Interviewer: A tryptophan on a loop of the target, a peptidase inhibitor, sits between acidic and basic neighbours at this site. The binder is an 87-residue minibinder.

Target: MIEVGNIYEVTEAWTKIKGNPEICERMPIFKPGAKFKIVEVEENFGKADAIAIVDMATNEYYHIEDCPISDLVWCFFSHIEEKRGYITLVDM

Starting binder: MSKDERRFNRFRARFSFLSRRLEEREAAGENSPAAAAEDAYLTDQLLDLYDIVAAAVSSGDPENTPELRDLYDMILPVIERFLGPDN

Backbone model:
């Protein structure tokens, strides 16, 4: 579940979405095996979007409004990426 | 910028991203498992955005602005073009 404090891992399935190469080039955290912690969520009518994360390998903080992909996307990940298996919960 | 304005800007960015990706997918004409997976993902994202914007427009919520209603009106034709009976 997309909640503050939860840690996710990006899966290999994510790289098979061909429309994401620009996002992956700008932010290495979108590579398979990368782990991130959710630190801020925006909820809209029961739907949660991760809008701030910390890279668990580097401790780098990213907010969706102040990151390399801020002009392309509205959030880092949501329940949709979790449902599709593009990210998976690894720690709570 | 207000919290409501930032939220609306994220809805607009989402719509712009999805519109571009769906147009690119249609133009490519690729018919493969990877392409089908991407279409399903983009469809999920578009319908999710539609549900959010439709609920906001219907709610009497302070962020139900003319700009949000314009966005709602822009989303509908894209849904029909890519998800309608003619696809």
């Amino acid at each position: 579940m997309i909640e503050v404090g939860n840690i996710y891992e990006v899966t290999e399935a994510w790289t098979k979405i061909k429309g994401n190469p620009e996002i992956c080039e700008r932010m290495p955290i979108f590579k398979p095996g990368a782990k991130f912690k959710i630190v801020e969520v925006e909820e809209n009518f029961g739907k949660a979007d991760a809008i701030a994360i910390v890279d668990m390998a580097t401790n780098e903080y990213y907010h969706i409004e102040d990151c390399p992909i801020s002009d392309l996307v509205w959030c880092f990940f949501s329940h949709i990426e979790e449902k599709r298996g593009y990210i998976t919960l690894v720690d709570m | 910028m207000s919290k409501d304005e930032r939220r609306f800007n994220r809805f607009r960015a989402r719509f712009s991203f999805l519109s571009r990706r769906l147009e690119e997918r249609e133009a490519a004409g690729e018919n493969s498992p990877a392409a089908a997976a991407e279409d399903a993902y983009l469809t999920d994202q578009l319908l999710d955005l539609y549900d959010i914007v439709a609920a906001a427009v219907s709610s009497g919520d302070p962020e139900n602005t003319p700009e949000l209603r314009d966005l709602y009106d822009m989303i509908l034709p894209v849904i029909e073009r890519f998800l309608g009976p003619d696809n």

How do the two meet?

Designer: That tryptophan, W74, touches R10, R14 and F17 on the binder's first helix and Q45 on its second. The first helix also offers arginines to target E42 and E65. The second lays Y41 against target I17 and I80, and pairs aspartates with target K47, K83 and R84. These structures, and every gain, loss or tie we discuss, are computational estimates, not measurements.

Interviewer: Each mutant is compared with the parent sequence, the best design up to that point. What does A28S+A34S+Q45H do to the binder?

Designer: It scores above the start and becomes the parent sequence. H45 keeps the glutamine's contacts, lying against target W74 and I80 and hydrogen bonding to E81. S34 adds a hydrogen bond to the backbone of target K16, while position 28 stays clear of the interface. Binder R14 also gains a salt bridge with target D49. The credit can't be divided among these edits.

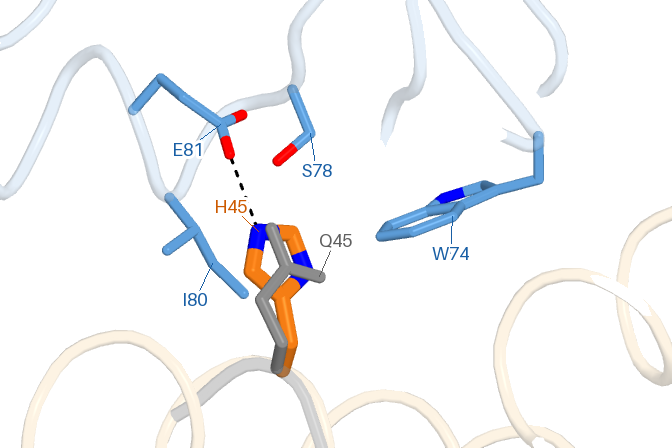
Q45H beside target W74, I80 and E81, with the old side chain gray, the new one orange and target residues blue. In every panel, a dashed line is a polar contact in that particular model; the description keeps to bonds found in a majority of the models.

Interviewer: And A37E, on the second helix?

Designer: It is predicted to be beneficial, and it carries forward. The alanine only grazes target I17 and Y86. Glutamate rests against target K16, forms a salt bridge with R84 and hydrogen bonds to Y86. Its length and negative charge appear to suit this basic patch.

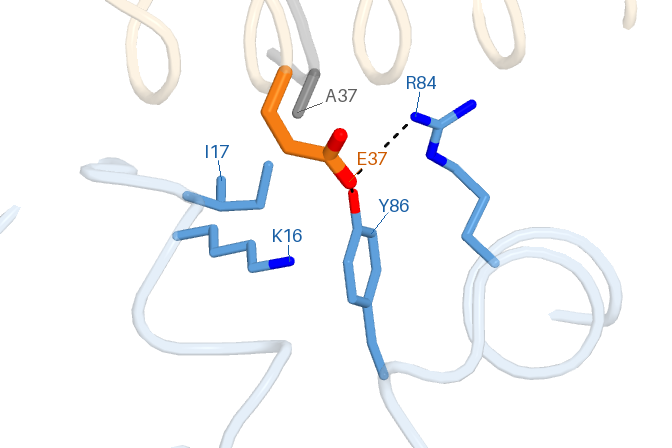
A37E with target K16, I17, R84 and Y86.

Interviewer: How does R6Q+E30R+A56G fare?

Designer: It ranks lower than the parent sequence. Neutral Q6 gives up the arginine's salt bridge with target E65, and G56 lacks the methyl group that rests on target F45. Loop position 30 makes no lasting contact either way. Either loss could matter, as could glycine's tendency to loosen a helix.

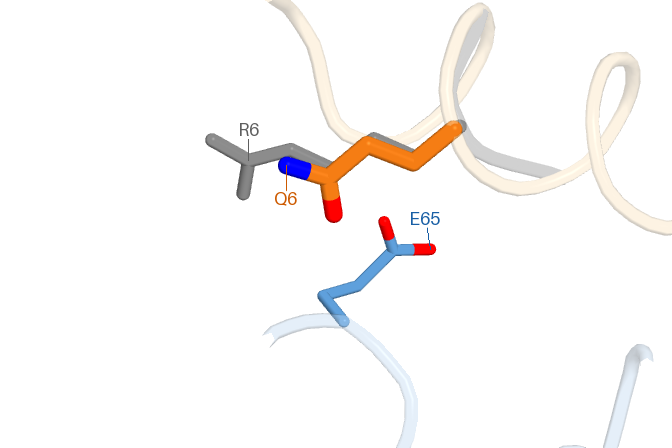
R6Q with target E65.

Interviewer: What about R10Y, in the first helix?

Designer: That mutant is a poorer predicted binder. R10 bridges to target E42 and E65 while lying against I51 and W74. Tyrosine still touches E42 and W74 and finds a hydrogen bond to target D49, but the salt bridges go, as does the one from binder R6 to E65. The new bond apparently can't replace the charge pairing.

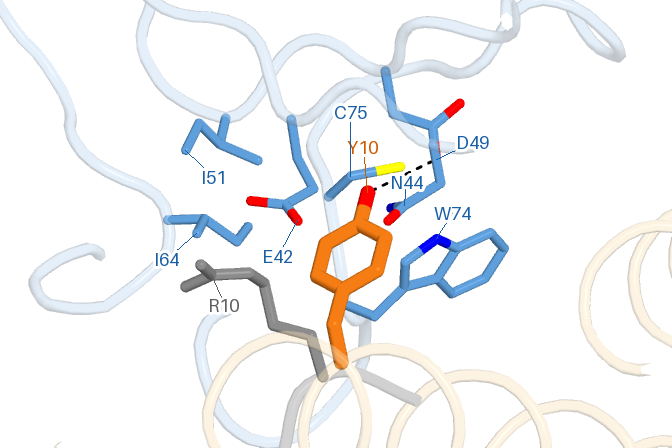
R10Y with target E42, D49, I51 and W74.

Interviewer: And R10N?

Designer: It scores below the parent sequence. Asparagine is short and uncharged, so it only brushes target E42 and W74 and loses the arginine's salt bridges. Polarity alone seems insufficient here.

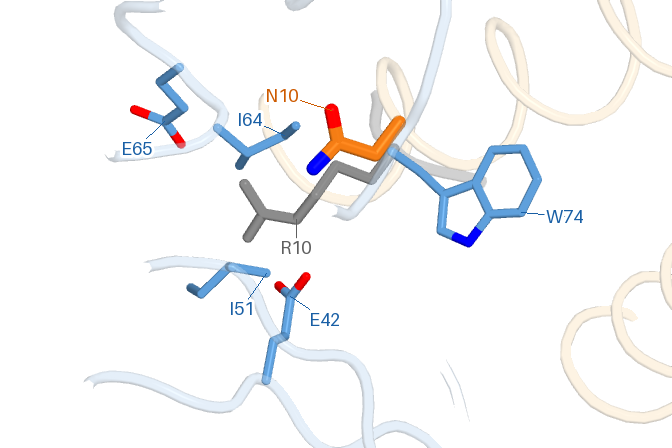
R10N with target E42, I51, E65 and W74.

Interviewer: What happens with E30L+E38G+H45A?

Designer: It ranks much lower. A45 loses the histidine's contact with target W74 and its hydrogen bond to E81, and hardly reaches I80. G38 drops a hydrogen bond to the backbone of target K18, while L30 stays off the target. Trimming the second helix plausibly leaves gaps at the interface, though no one edit is isolated.

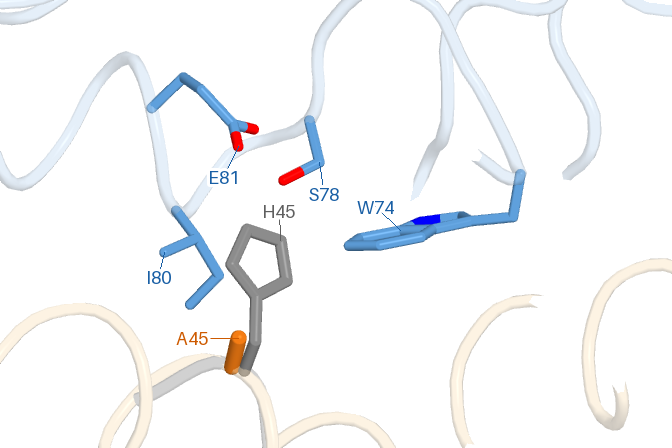
H45A with target W74, I80 and E81.

Interviewer: How about F11W+A55R+S59T?

Designer: This is a better predicted binder, and it takes over as the parent sequence. Like the phenylalanine, W11 leans on target N44, but its ring NH can also donate a hydrogen bond, and one forms. R55 lies against target F45 as the alanine does, and T59, like the serine, only skims that ring. Binder I52 now touches F45 too. Fuller coverage of N44 and F45 may explain the gain, which belongs to the set.

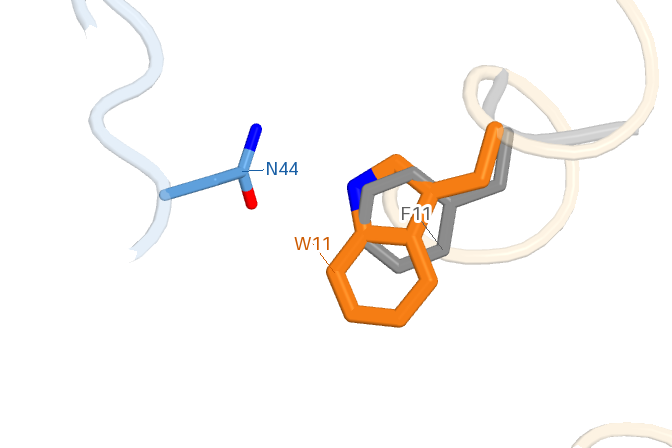
F11W with target N44.

Interviewer: What do you see for F17S+D44P+I52F?

Designer: The combination is predicted to be deleterious. P44 stays against target I80 but forfeits the aspartate's salt bridges with K83 and R84, and proline can disrupt a helix. S17 trades contact with target V73 for a hydrogen bond to the backbone of L72. F52 touches target N44, F45 and K47, just as isoleucine does. Position 44 is a reasonable suspect, but only that.

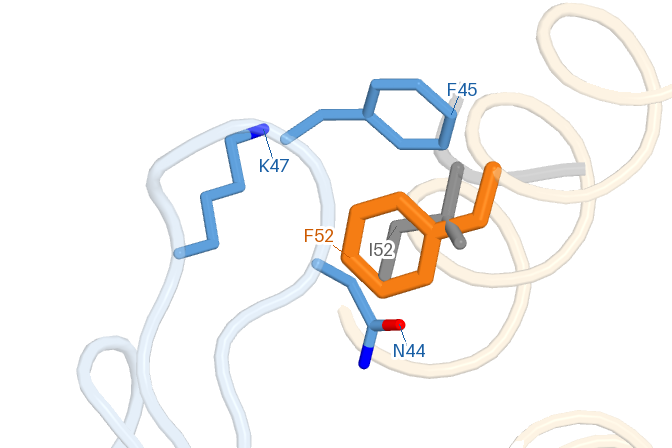
I52F with target N44, F45 and K47.

Interviewer: And F17V+Y41R+D51E?

Designer: It scores far below the parent sequence. Y41 nestles among target W14, I17, I80, E81, R84 and Y86. Arginine turns its hydrogen bond with E81 into a salt bridge but loses both isoleucines, suggesting that this spot prefers a ring. V17 keeps target W74 and loses V73, while E51 preserves the salt bridge to target K47.

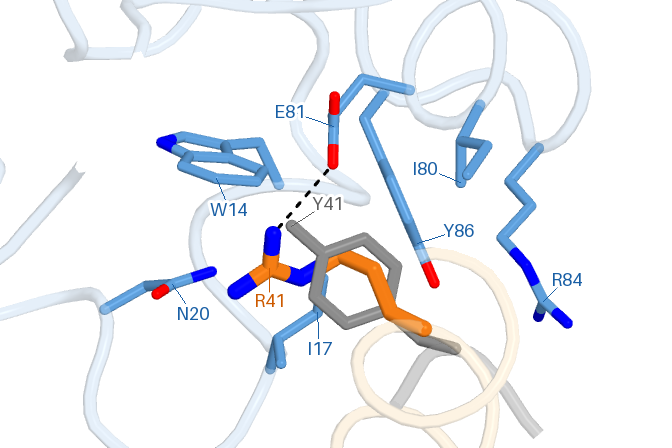
Y41R with target W14, I17, I80, E81, R84 and Y86.

Interviewer: Where does R6K+R21E+D51V land?

Designer: It ranks lower. K6 maintains the salt bridge with target E65, but E21 largely withdraws from target G19, where the arginine rests. V51 still touches target K47 without being able to pair with its charge. Those two losses offer a likely explanation.

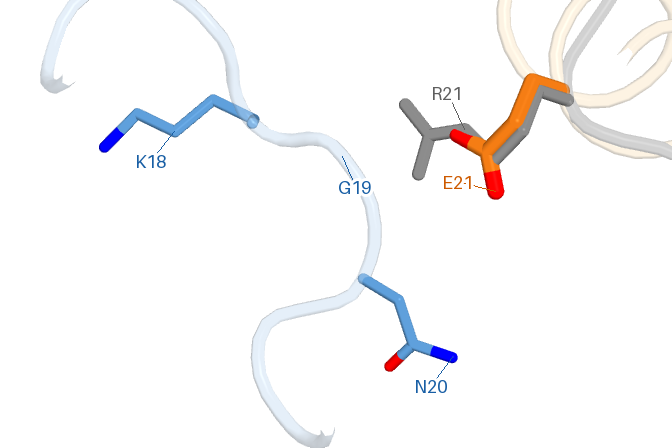
R21E with target K18, G19 and N20.

Interviewer: What about R7L+E37D+R55K?

Designer: The mutant is a much poorer predicted binder. D37 keeps the charge but is one carbon shorter, and it loses the contact with target K16, the salt bridge with R84 and the hydrogen bond to Y86. Reach seems to matter there. L7 also loses target N44 while keeping E42, and K55 stays on target F45.

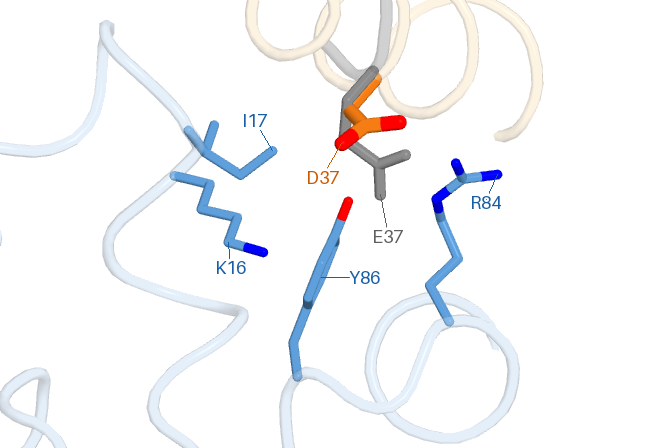
E37D with target K16, I17, R84 and Y86.

Interviewer: And R10V+R14H+R55L?

Designer: It is predicted to be strongly deleterious. The binder settles in a different position, with V10 against target D71, V73 and W74. The salt bridges from position 10 to target E42 and E65, and from position 14 to D49, are gone. H14 still touches target W74, and L55 still touches F45. The arginines on the first helix may help hold it in register.

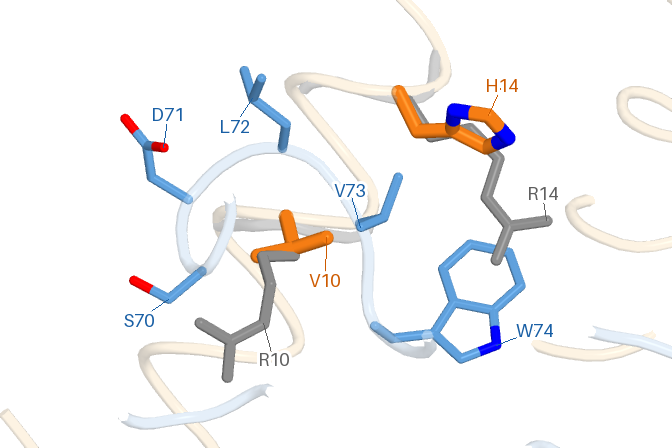
R10V and R14H with target D71, V73 and W74, the old binder overlaid on the new pose.

Interviewer: How does R10M compare?

Designer: It scores below the parent sequence. Methionine is long and flexible and retains the contact with target W74, but loses I51 and the salt bridges to E42 and E65. Together with the tyrosine and asparagine mutants, this suggests that position 10 needs positive charge as well as length.

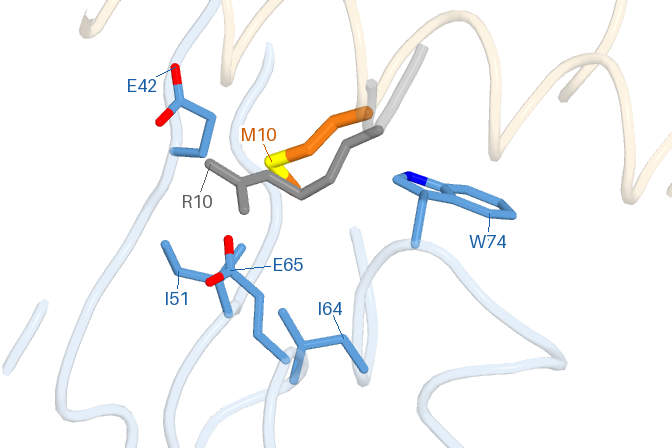
R10M with target E42, I51, E65 and W74.

Interviewer: What comes of W11E+F17E+E37Q?

Designer: That one ranks far lower. Q37 has glutamate's length without its charge, and retains only a faint contact with target Y86, losing K16 and R84. E17 leaves target V73 and W74, a greasy surface ill suited to a carboxylate. E11 still hydrogen bonds to target N44 but has no ring to lay against it. Each could contribute.

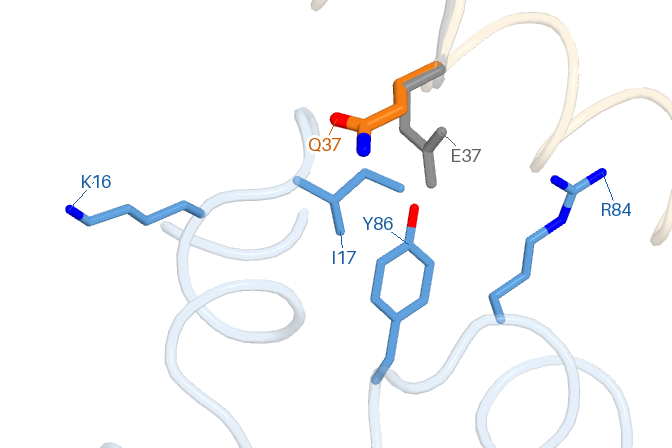
E37Q with target K16, I17, R84 and Y86.

Interviewer: And R10P?

Designer: It is a far poorer predicted binder. Proline keeps none of the arginine's contacts, even with target W74. Binder R6 also loses its salt bridge to target E65, and W11 its hydrogen bond to N44. Strain on the helix probably compounds the loss of the side chain.

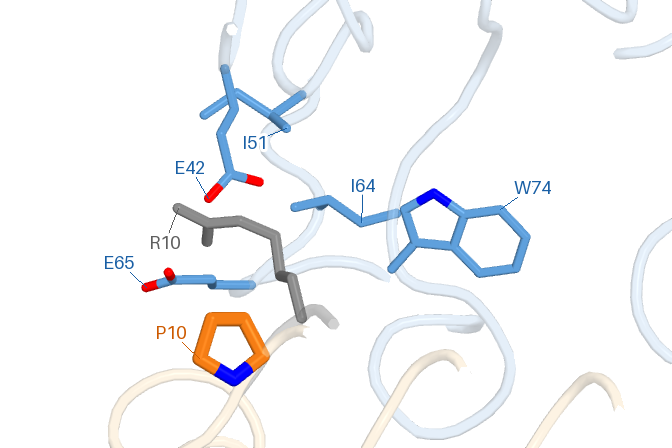
R10P with target E42, I51, E65 and W74.

Interviewer: What does R6K+D48K+A56E do?

Designer: It scores well below the parent sequence. D48 pairs with target K47 and hydrogen bonds to H79. Lysine gives up both and bridges to target D49 instead, perhaps repelled by K47. E56 loses most of the alanine's contact with target F45, while K6 holds on to E65. The charge reversal is a plausible cause, though it isn't tested alone.

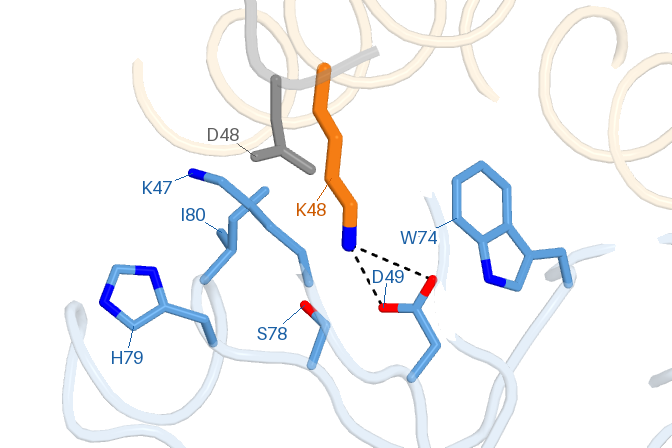
D48K with target K47, D49, W74, H79 and I80.

Interviewer: Which design comes out best overall?

Designer: The one carrying F11W+A28S+A34S+A37E+Q45H+A55R+S59T. It ranks far higher than the start, and its interface is predicted with confidence.

Final binder: MSKDERRFNRWRARFSFLSRRLEEREASGENSPSAAEEDAYLTDHLLDLYDIVARAVSTGDPENTPELRDLYDMILPVIERFLGPDN

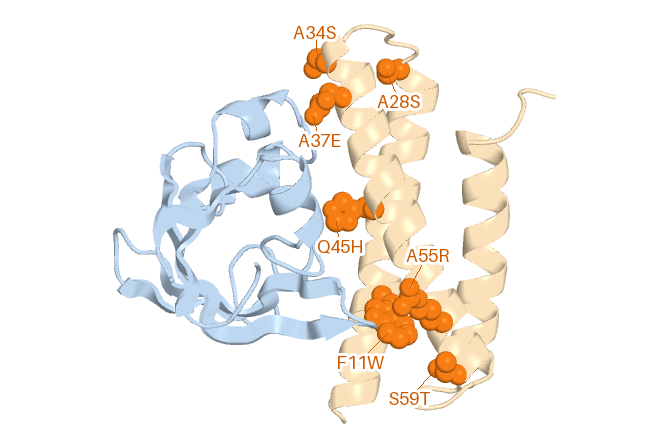
The final complex, with the target pale blue, the binder pale orange and side chains that differ from the start as orange spheres.

Interviewer: So what does this target want from a binder?

Designer: The predictions favor a positive first helix and a largely acidic face on the second, with rings covering the nonpolar patches. The firmest evidence, from single edits, is for arginine at binder position 10, spanning target E42 and E65 beside W74, and glutamate at 37, reaching target R84 and Y86.

The rest is inferred from contacts and combined edits. On the first helix, the predictions favor positive side chains at 6 and 14 for target E65 and D49, tryptophan at 11 for N44, and phenylalanine at 17 for V73 and W74. On the second, they favor tyrosine at 41 against target I17 and I80, histidine at 45 between W74 and E81, and aspartates at 44, 48 and 51 facing K83, R84 and K47. Binder I52, R55 and A56 cover target F45.

They count against neutralizing or reversing those paired charges, shortening side chains that need their reach, stripping rings from the interface, and putting proline or glycine into the contacting helices.